# Substitutions in a minibinder against Protein DDI1 homolog 2

The target is Protein DDI1 homolog 2.

Target sequence: MGHHHHHHHHHHSSGHIEGRHMLLTVYCVRRDLSEVTFSLQVDADFELHNFRALCELESGIPAAESQIVYAERPLTDNHRSLASYGLKDGDVVILRQ

Starting binder sequence: GSARESEAERRRPRSLNAELARIFKEEYGLDVRGMSVLELRRRFPREFERVKRIYTRRLMAAA

Here is the predicted structure of the unmutated complex.
């Protein structure tokens, strides 16, 4: 039983879980009503504007034209962290144009 | 760049498009300033996928 290894495995080494990586599912609805779903690996400490940038890279929807909805509420403060909104690993958000 | 600019650069956020243009220049020598994400994906699809991974990795490292 190695003392650096025997935990119920999760990431270890540098960057290990203090920042908490999360895998979020983004359900994206474009202006033309087409839909796509994608996943993003993020850090719980990302501010919302960082998350908007990743959504733009994946969807092509400009951050200024997008609304992110979680648990039926729009997320609007670009300087709050994802964790402060209660986002957790495995959660789903809606990205609307 | 200068070493002083490197520290300031690390502390200040850059716009998505500015950082993408910077990565495209570093990785491929391409000047893509002024191009949208959609234009970059369409024109440089393979390069864009790599640039996207680099951008994401840098953002994760800065958090």
């Amino acid at each position: 039983m190695g003392h650096h290894h025997h935990h119920h495995h999760h990431h270890h080494s540098s960057g290990h879980i203090e920042g908490r990586h999360m895998l979020l599912t983004v359900y994206c609805v474009r202006r033309d009503l087409s839909e796509v779903t994608f996943s993003l690996q993020v850090d719980a400490d990302f501010e919302l504007h960082n998350f908007r940038a990743l959504c733009e890279l994946e969807s092509g929807i400009p951050a200024a034209e997008s609304q992110i909805v979680y648990a039926e509420r729009p997320l609007t403060d670009n300087h709050r962290s994802l964790a402060s909104y209660g986002l957790k690993d495995g959660d789903v958000v809606i990205l609307r144009q | 760049g200068s070493a002083r600019e490197s520290e300031a650069e690390r502390r200040r956020p850059r716009s998505l498009n500015a950082e993408l243009a910077r990565i495209f220049k570093e990785e491929y020598g391409l000047d893509v300033r002024g191009m949208s994400v959609l234009e970059l994906r369409r024109r440089f699809p393979r390069e864009f996928e790599r640039v996207k991974r680099i951008y994401t990795r840098r953002l994760m490292a800065a958090a």

All structures here are computed, and every change in binding is a model's judgment of the predicted interface rather than a measurement.

1. Leu16Arg, in the binder's second helix, makes predicted binding much weaker than that of the starting design, which remains the running best. Leucine packs against Ala53, Glu56 and Leu57 on a target helix. Arginine keeps touching Ala53 and Leu57 and forms a salt bridge with Glu56, but the charge pair apparently cannot replace a compact, nonpolar side chain.

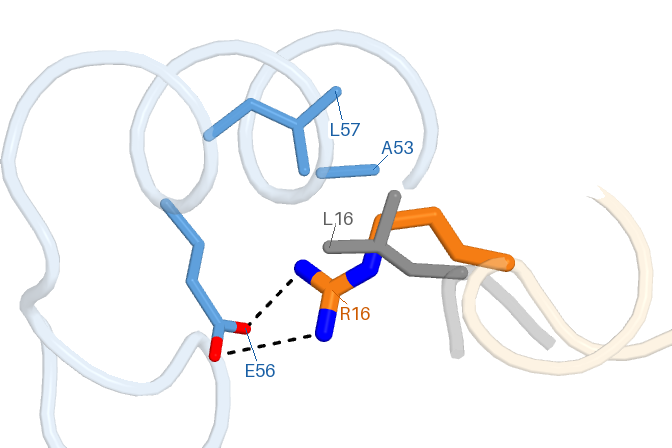
Leu16Arg beside target Ala53, Glu56 and Leu57, with the old side chain gray, the new one orange and the target's residues blue. Throughout, dashed lines are the polar contacts of just the one model drawn; the text goes by what most predictions agree on, which may be fewer bonds.

2. With Phe48Tyr, in the binder's fourth helix, predicted binding is about the same. Both rings rest on target Leu57, and tyrosine adds a hydrogen bond to that residue's backbone. Meanwhile binder Val37 loses its contact with Leu57, which may offset the gain. The running best keeps phenylalanine.

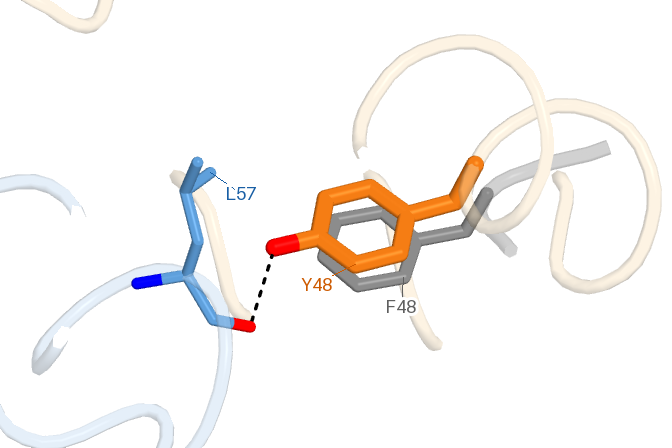
Phe48Tyr beside target Leu57.

3. Ser15Gly, in a binder loop, leaves predicted binding essentially unchanged. Neither residue makes steady contact with the target, and any flexibility that glycine adds seems to matter little. Serine stays.

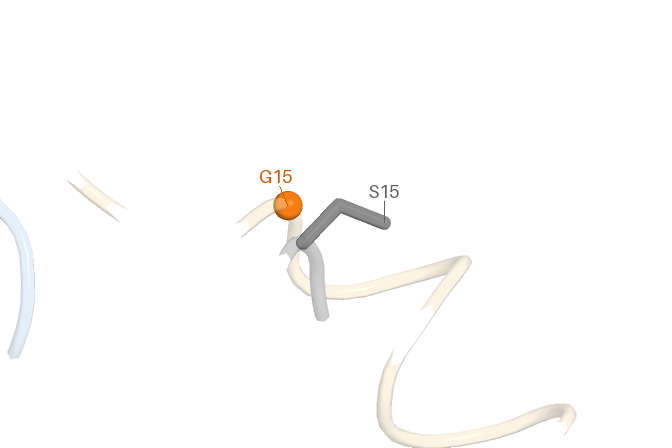
Ser15Gly, with no target residue near enough to draw.

4. Predicted binding is weaker with Tyr55Phe, in the binder's fourth helix, so tyrosine is retained. Both rings pack against target Ala53, Leu54 and Leu57. The missing hydroxyl seems to matter, although the contacts do not show why.

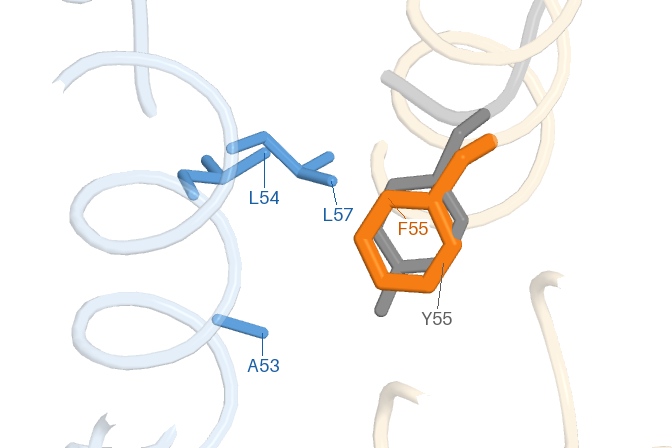
Tyr55Phe beside target Ala53, Leu54 and Leu57.

5. Met60His, near the end of the binder's fourth helix, gives stronger predicted binding and becomes the running best. Methionine lies against target His21, Gln41, Val42 and Phe46. Histidine gives up His21, keeps the others and hydrogen-bonds to the backbone of Gln41, in a target strand. The gain plausibly comes from a ring that can both pack and pair with an exposed backbone group.

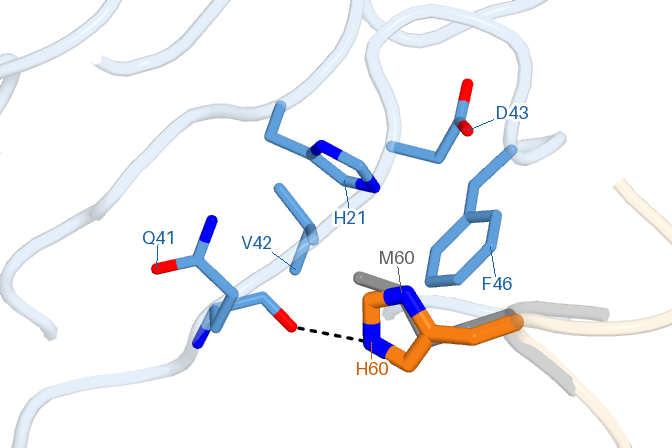
Met60His beside target His21, Gln41, Val42, Asp43 and Phe46.

6. Arg41Phe, in the binder's third helix, makes predicted binding much weaker and is not kept. In the running best, arginine only grazes target Leu57, Glu58, Ser59 and Gly60, though it hydrogen-bonds to the Ser59 backbone in the starting design. The variant cannot be placed reliably on the target, so its contacts are unknown. Carbonyls exposed at the end of the target helix may suit a positive hydrogen-bond donor better than a nonpolar ring.

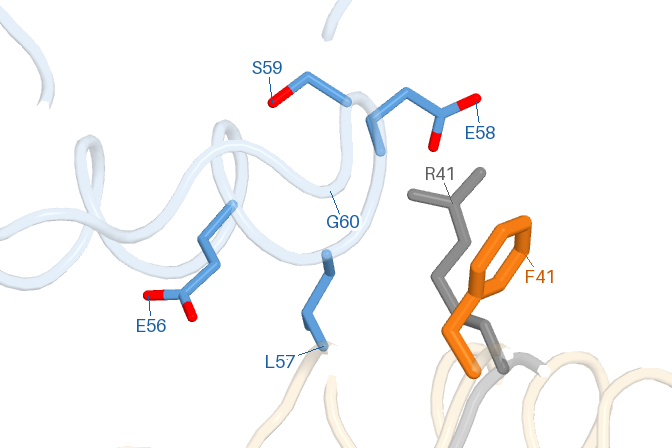
Arg41Phe, overlaid on the earlier design's pose, beside target Glu56, Leu57, Glu58, Ser59 and Gly60.

7. Glu19Val, in the binder's second helix, has no clear effect on predicted binding. Neither side chain steadily touches the target, which probably explains why the charge is dispensable. The running best is unchanged.

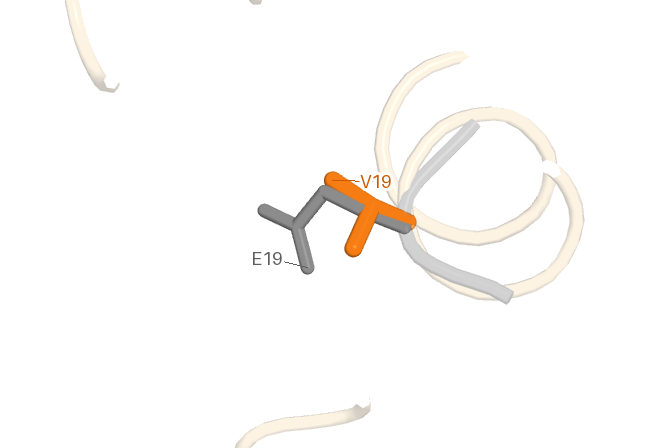
Glu19Val, with no target residue within drawing range.

8. Leu16Arg, now in a binder carrying His60, again gives much weaker predicted binding. Arginine forms the same salt bridge with target Glu56 and touches Ala53, but this time it loses leucine's contact with Leu57. Leucine stays, and the two results together suggest that nonpolar packing matters more here than charge pairing.

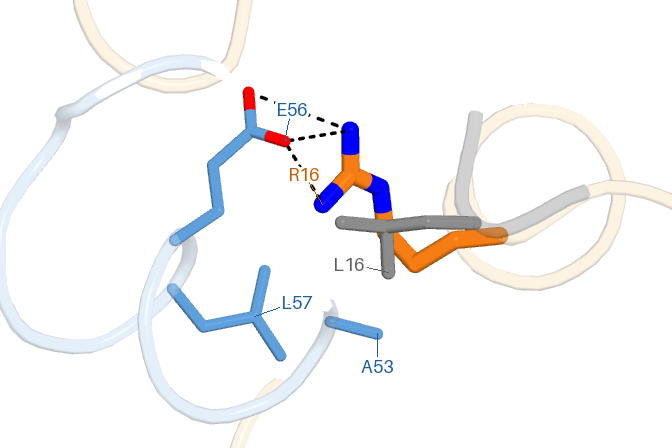
Leu16Arg beside target Ala53, Glu56 and Leu57.

9. With Thr56Leu, in the binder's fourth helix, predicted binding is weaker, and threonine is kept. Either residue packs against target Leu54, but binder Tyr55 loses contact with target Ala53 in the variant. The larger side chain may shift the helix a little, though the contacts leave the cause uncertain.

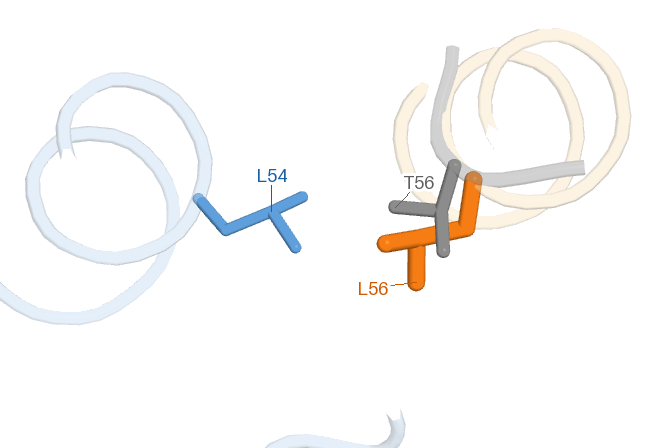
Thr56Leu beside target Leu54.

10. Leu59Lys, also in the binder's fourth helix, makes predicted binding much weaker and is dropped. Leucine sits against target Phe46, Asn50 and Leu54. Lysine hydrogen-bonds to Asn50 but leaves both hydrophobic residues, which is the likely cost. Binder Arg41 also comes close to target Arg30, a potentially repulsive pairing.

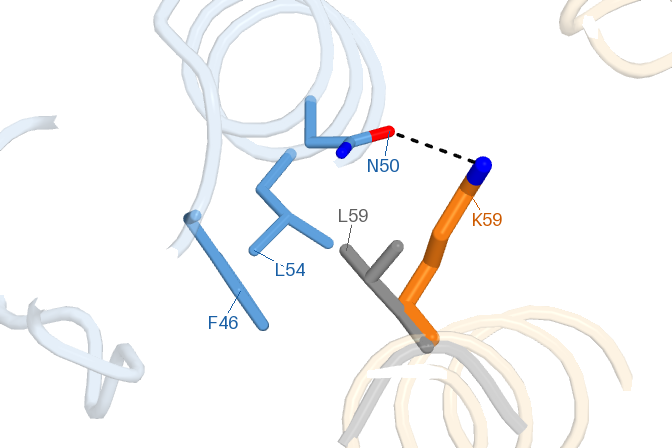
Leu59Lys beside target Phe46, Asn50 and Leu54.

11. Predicted binding is much weaker with Tyr55Pro, so tyrosine stays in the binder. Its ring covers target Ala53, Leu54 and Leu57, whereas the proline variant has no dependable modelled position on the target. Proline removes both ring and hydroxyl, and because it lacks a backbone amide hydrogen, it probably also distorts the fourth helix.

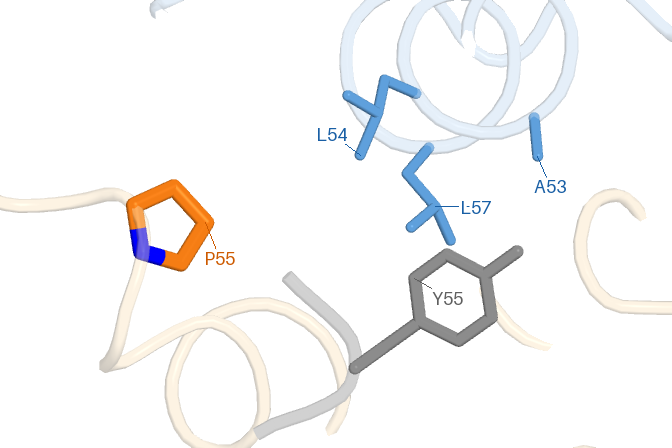
Tyr55Pro, overlaid on the earlier design's pose, beside target Ala53, Leu54 and Leu57.

12. Asn17Leu, in the binder's second helix, gives stronger predicted binding and joins His60 in the running best. Both side chains merely brush target Glu56, so direct contact does not explain the gain. Elsewhere, binder Val37 gains contact with target Gly60, and binder Tyr55 loses target Ala53. Leucine favors helices more than asparagine does, so it may act by steadying the binder.

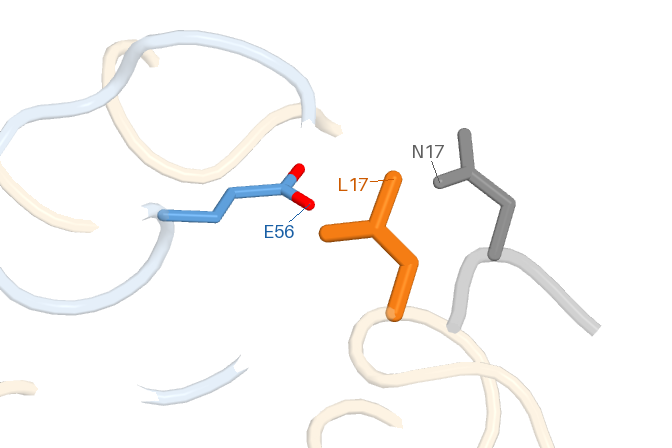
Asn17Leu beside target Glu56.

13. Phe48Met leaves predicted binding about the same, and the binder keeps phenylalanine. The ring packs against target Leu57, which methionine hardly reaches. Taken with the tyrosine variant, this suggests that the position tolerates several large, uncharged side chains.

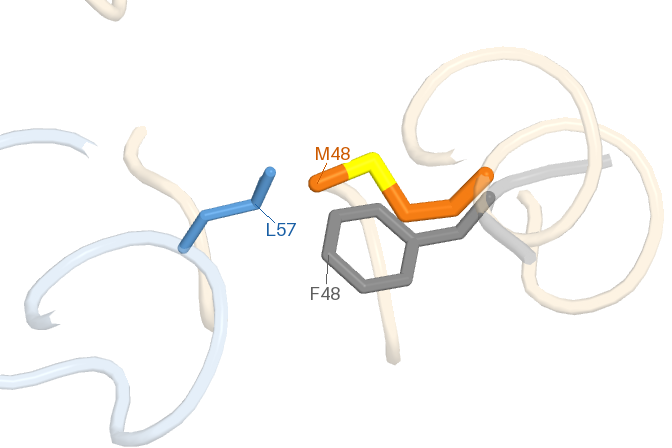
Phe48Met beside target Leu57.

14. Ser6Ala, in the binder's first helix, makes little difference to predicted binding and is not carried forward. The position has no lasting contact with the target before or after the substitution.

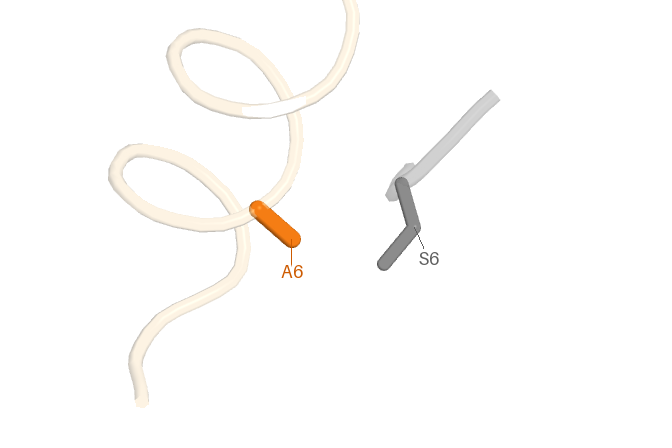
Ser6Ala, with the old binder overlaid on the new pose and no target residue near enough to draw.

15. With Val37Leu, in the binder's third helix, predicted binding is much weaker, so valine remains. Valine fits against target Glu56, Leu57 and Gly60. Leucine keeps Glu56 and Leu57, but both it and neighboring binder Leu38 lose Gly60. Glycine allows a close approach, and the longer side chain probably holds the helix away from it.

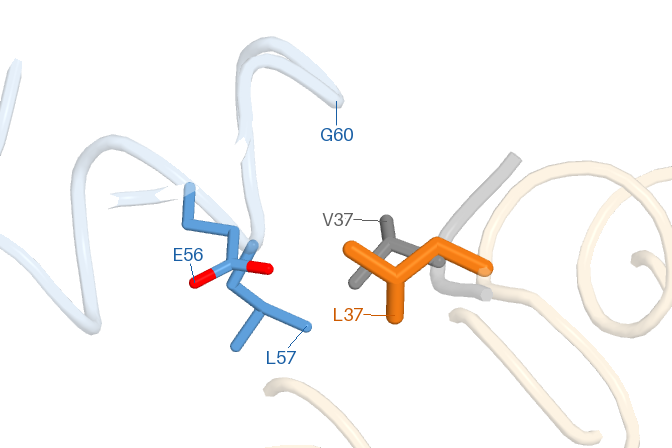
Val37Leu beside target Glu56, Leu57 and Gly60.

16. Leu38Ile, next along the same binder helix, leaves predicted binding roughly level. Both isomers pack against target Gly60, so the branching pattern seems unimportant. Binder Tyr55 regains target Ala53 without evident benefit, and the running best keeps leucine.

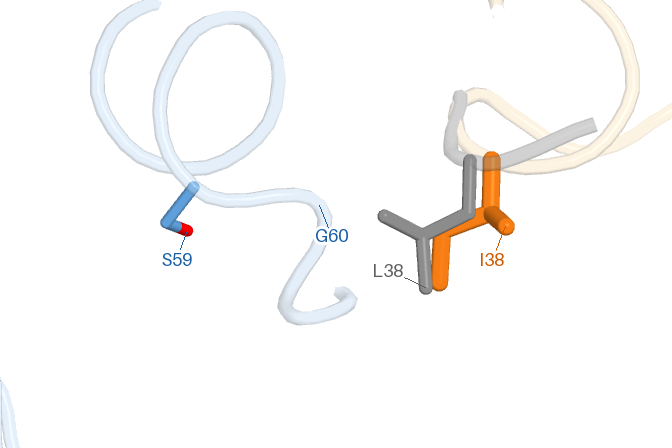
Leu38Ile beside target Ser59 and Gly60.

17. Predicted binding is about the same with Arg22Asp, in the binder's second helix. Neither residue steadily contacts the target, which likely explains why reversing the charge is tolerated. Binder Tyr55 again picks up target Ala53, but the running best stands.

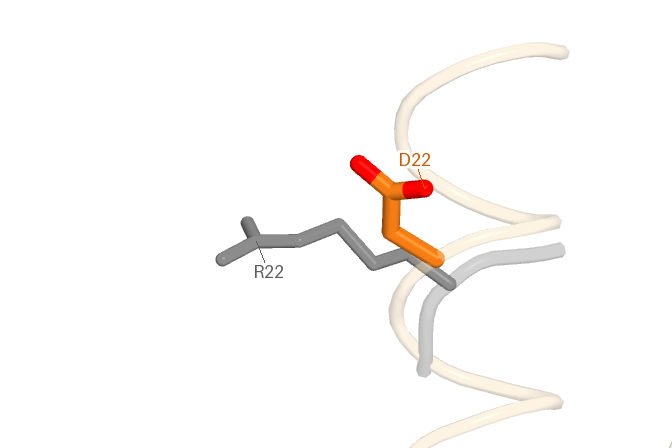
Arg22Asp, with no target residue close enough to show.

18. Lys52Trp, in the binder's fourth helix, makes predicted binding much weaker and is not kept. Lysine packs against target Leu57 and forms a salt bridge with Glu58. The variant's placement is too uncertain to read contacts from, but tryptophan cannot supply the charge and may be too bulky for the site.

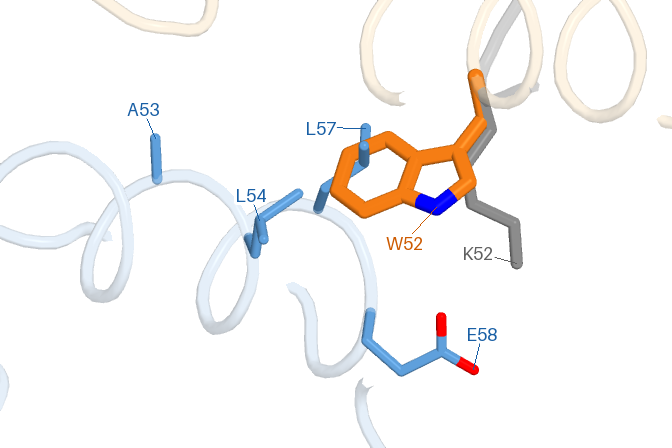
Lys52Trp, overlaid on the earlier design's pose, beside target Ala53, Leu54, Leu57 and Glu58.

The best design overall carries Met60His and Asn17Leu. Its predicted binding is much stronger than that of the start, and its interface is modelled with confidence.

Final binder sequence: GSARESEAERRRPRSLLAELARIFKEEYGLDVRGMSVLELRRRFPREFERVKRIYTRRLHAAA

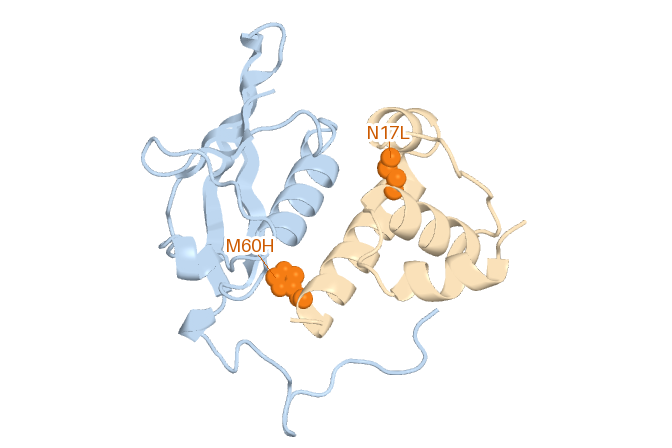
The final complex, with the target pale blue, the binder pale orange and the side chains that differ from the start as orange spheres.

The predictions favor a binder that covers the nonpolar face of the target helix bearing Ala53, Leu54 and Leu57. Binder Leu16, Leu20, Val37, Phe48, Lys52 and Tyr55 gather around target Leu57, while binder Leu59 bridges target Phe46 and Leu54. The preferred choices are leucine at binder positions 16 and 59, the compact valine at 37 and tyrosine at 55. Threonine does better than leucine at 56, and leucine better than asparagine at 17, perhaps indirectly. Positions 38 and 48 accept related side chains, and the substitutions tried away from the interface, at 6, 15, 19 and 22, change little.

Around this nonpolar center, the predictions favor specific polar partners. In the final model, binder His60 hydrogen-bonds to the backbone of target Gln41, binder Arg41 hydrogen-bonds to the backbone of target Glu58, and binder Lys52 pairs with the Glu58 side chain. The changes to avoid in the binder are positive charges at 16 or 59, even when they gain a polar contact, aromatic rings at 41 or 52, extra bulk at 37 and proline at 55.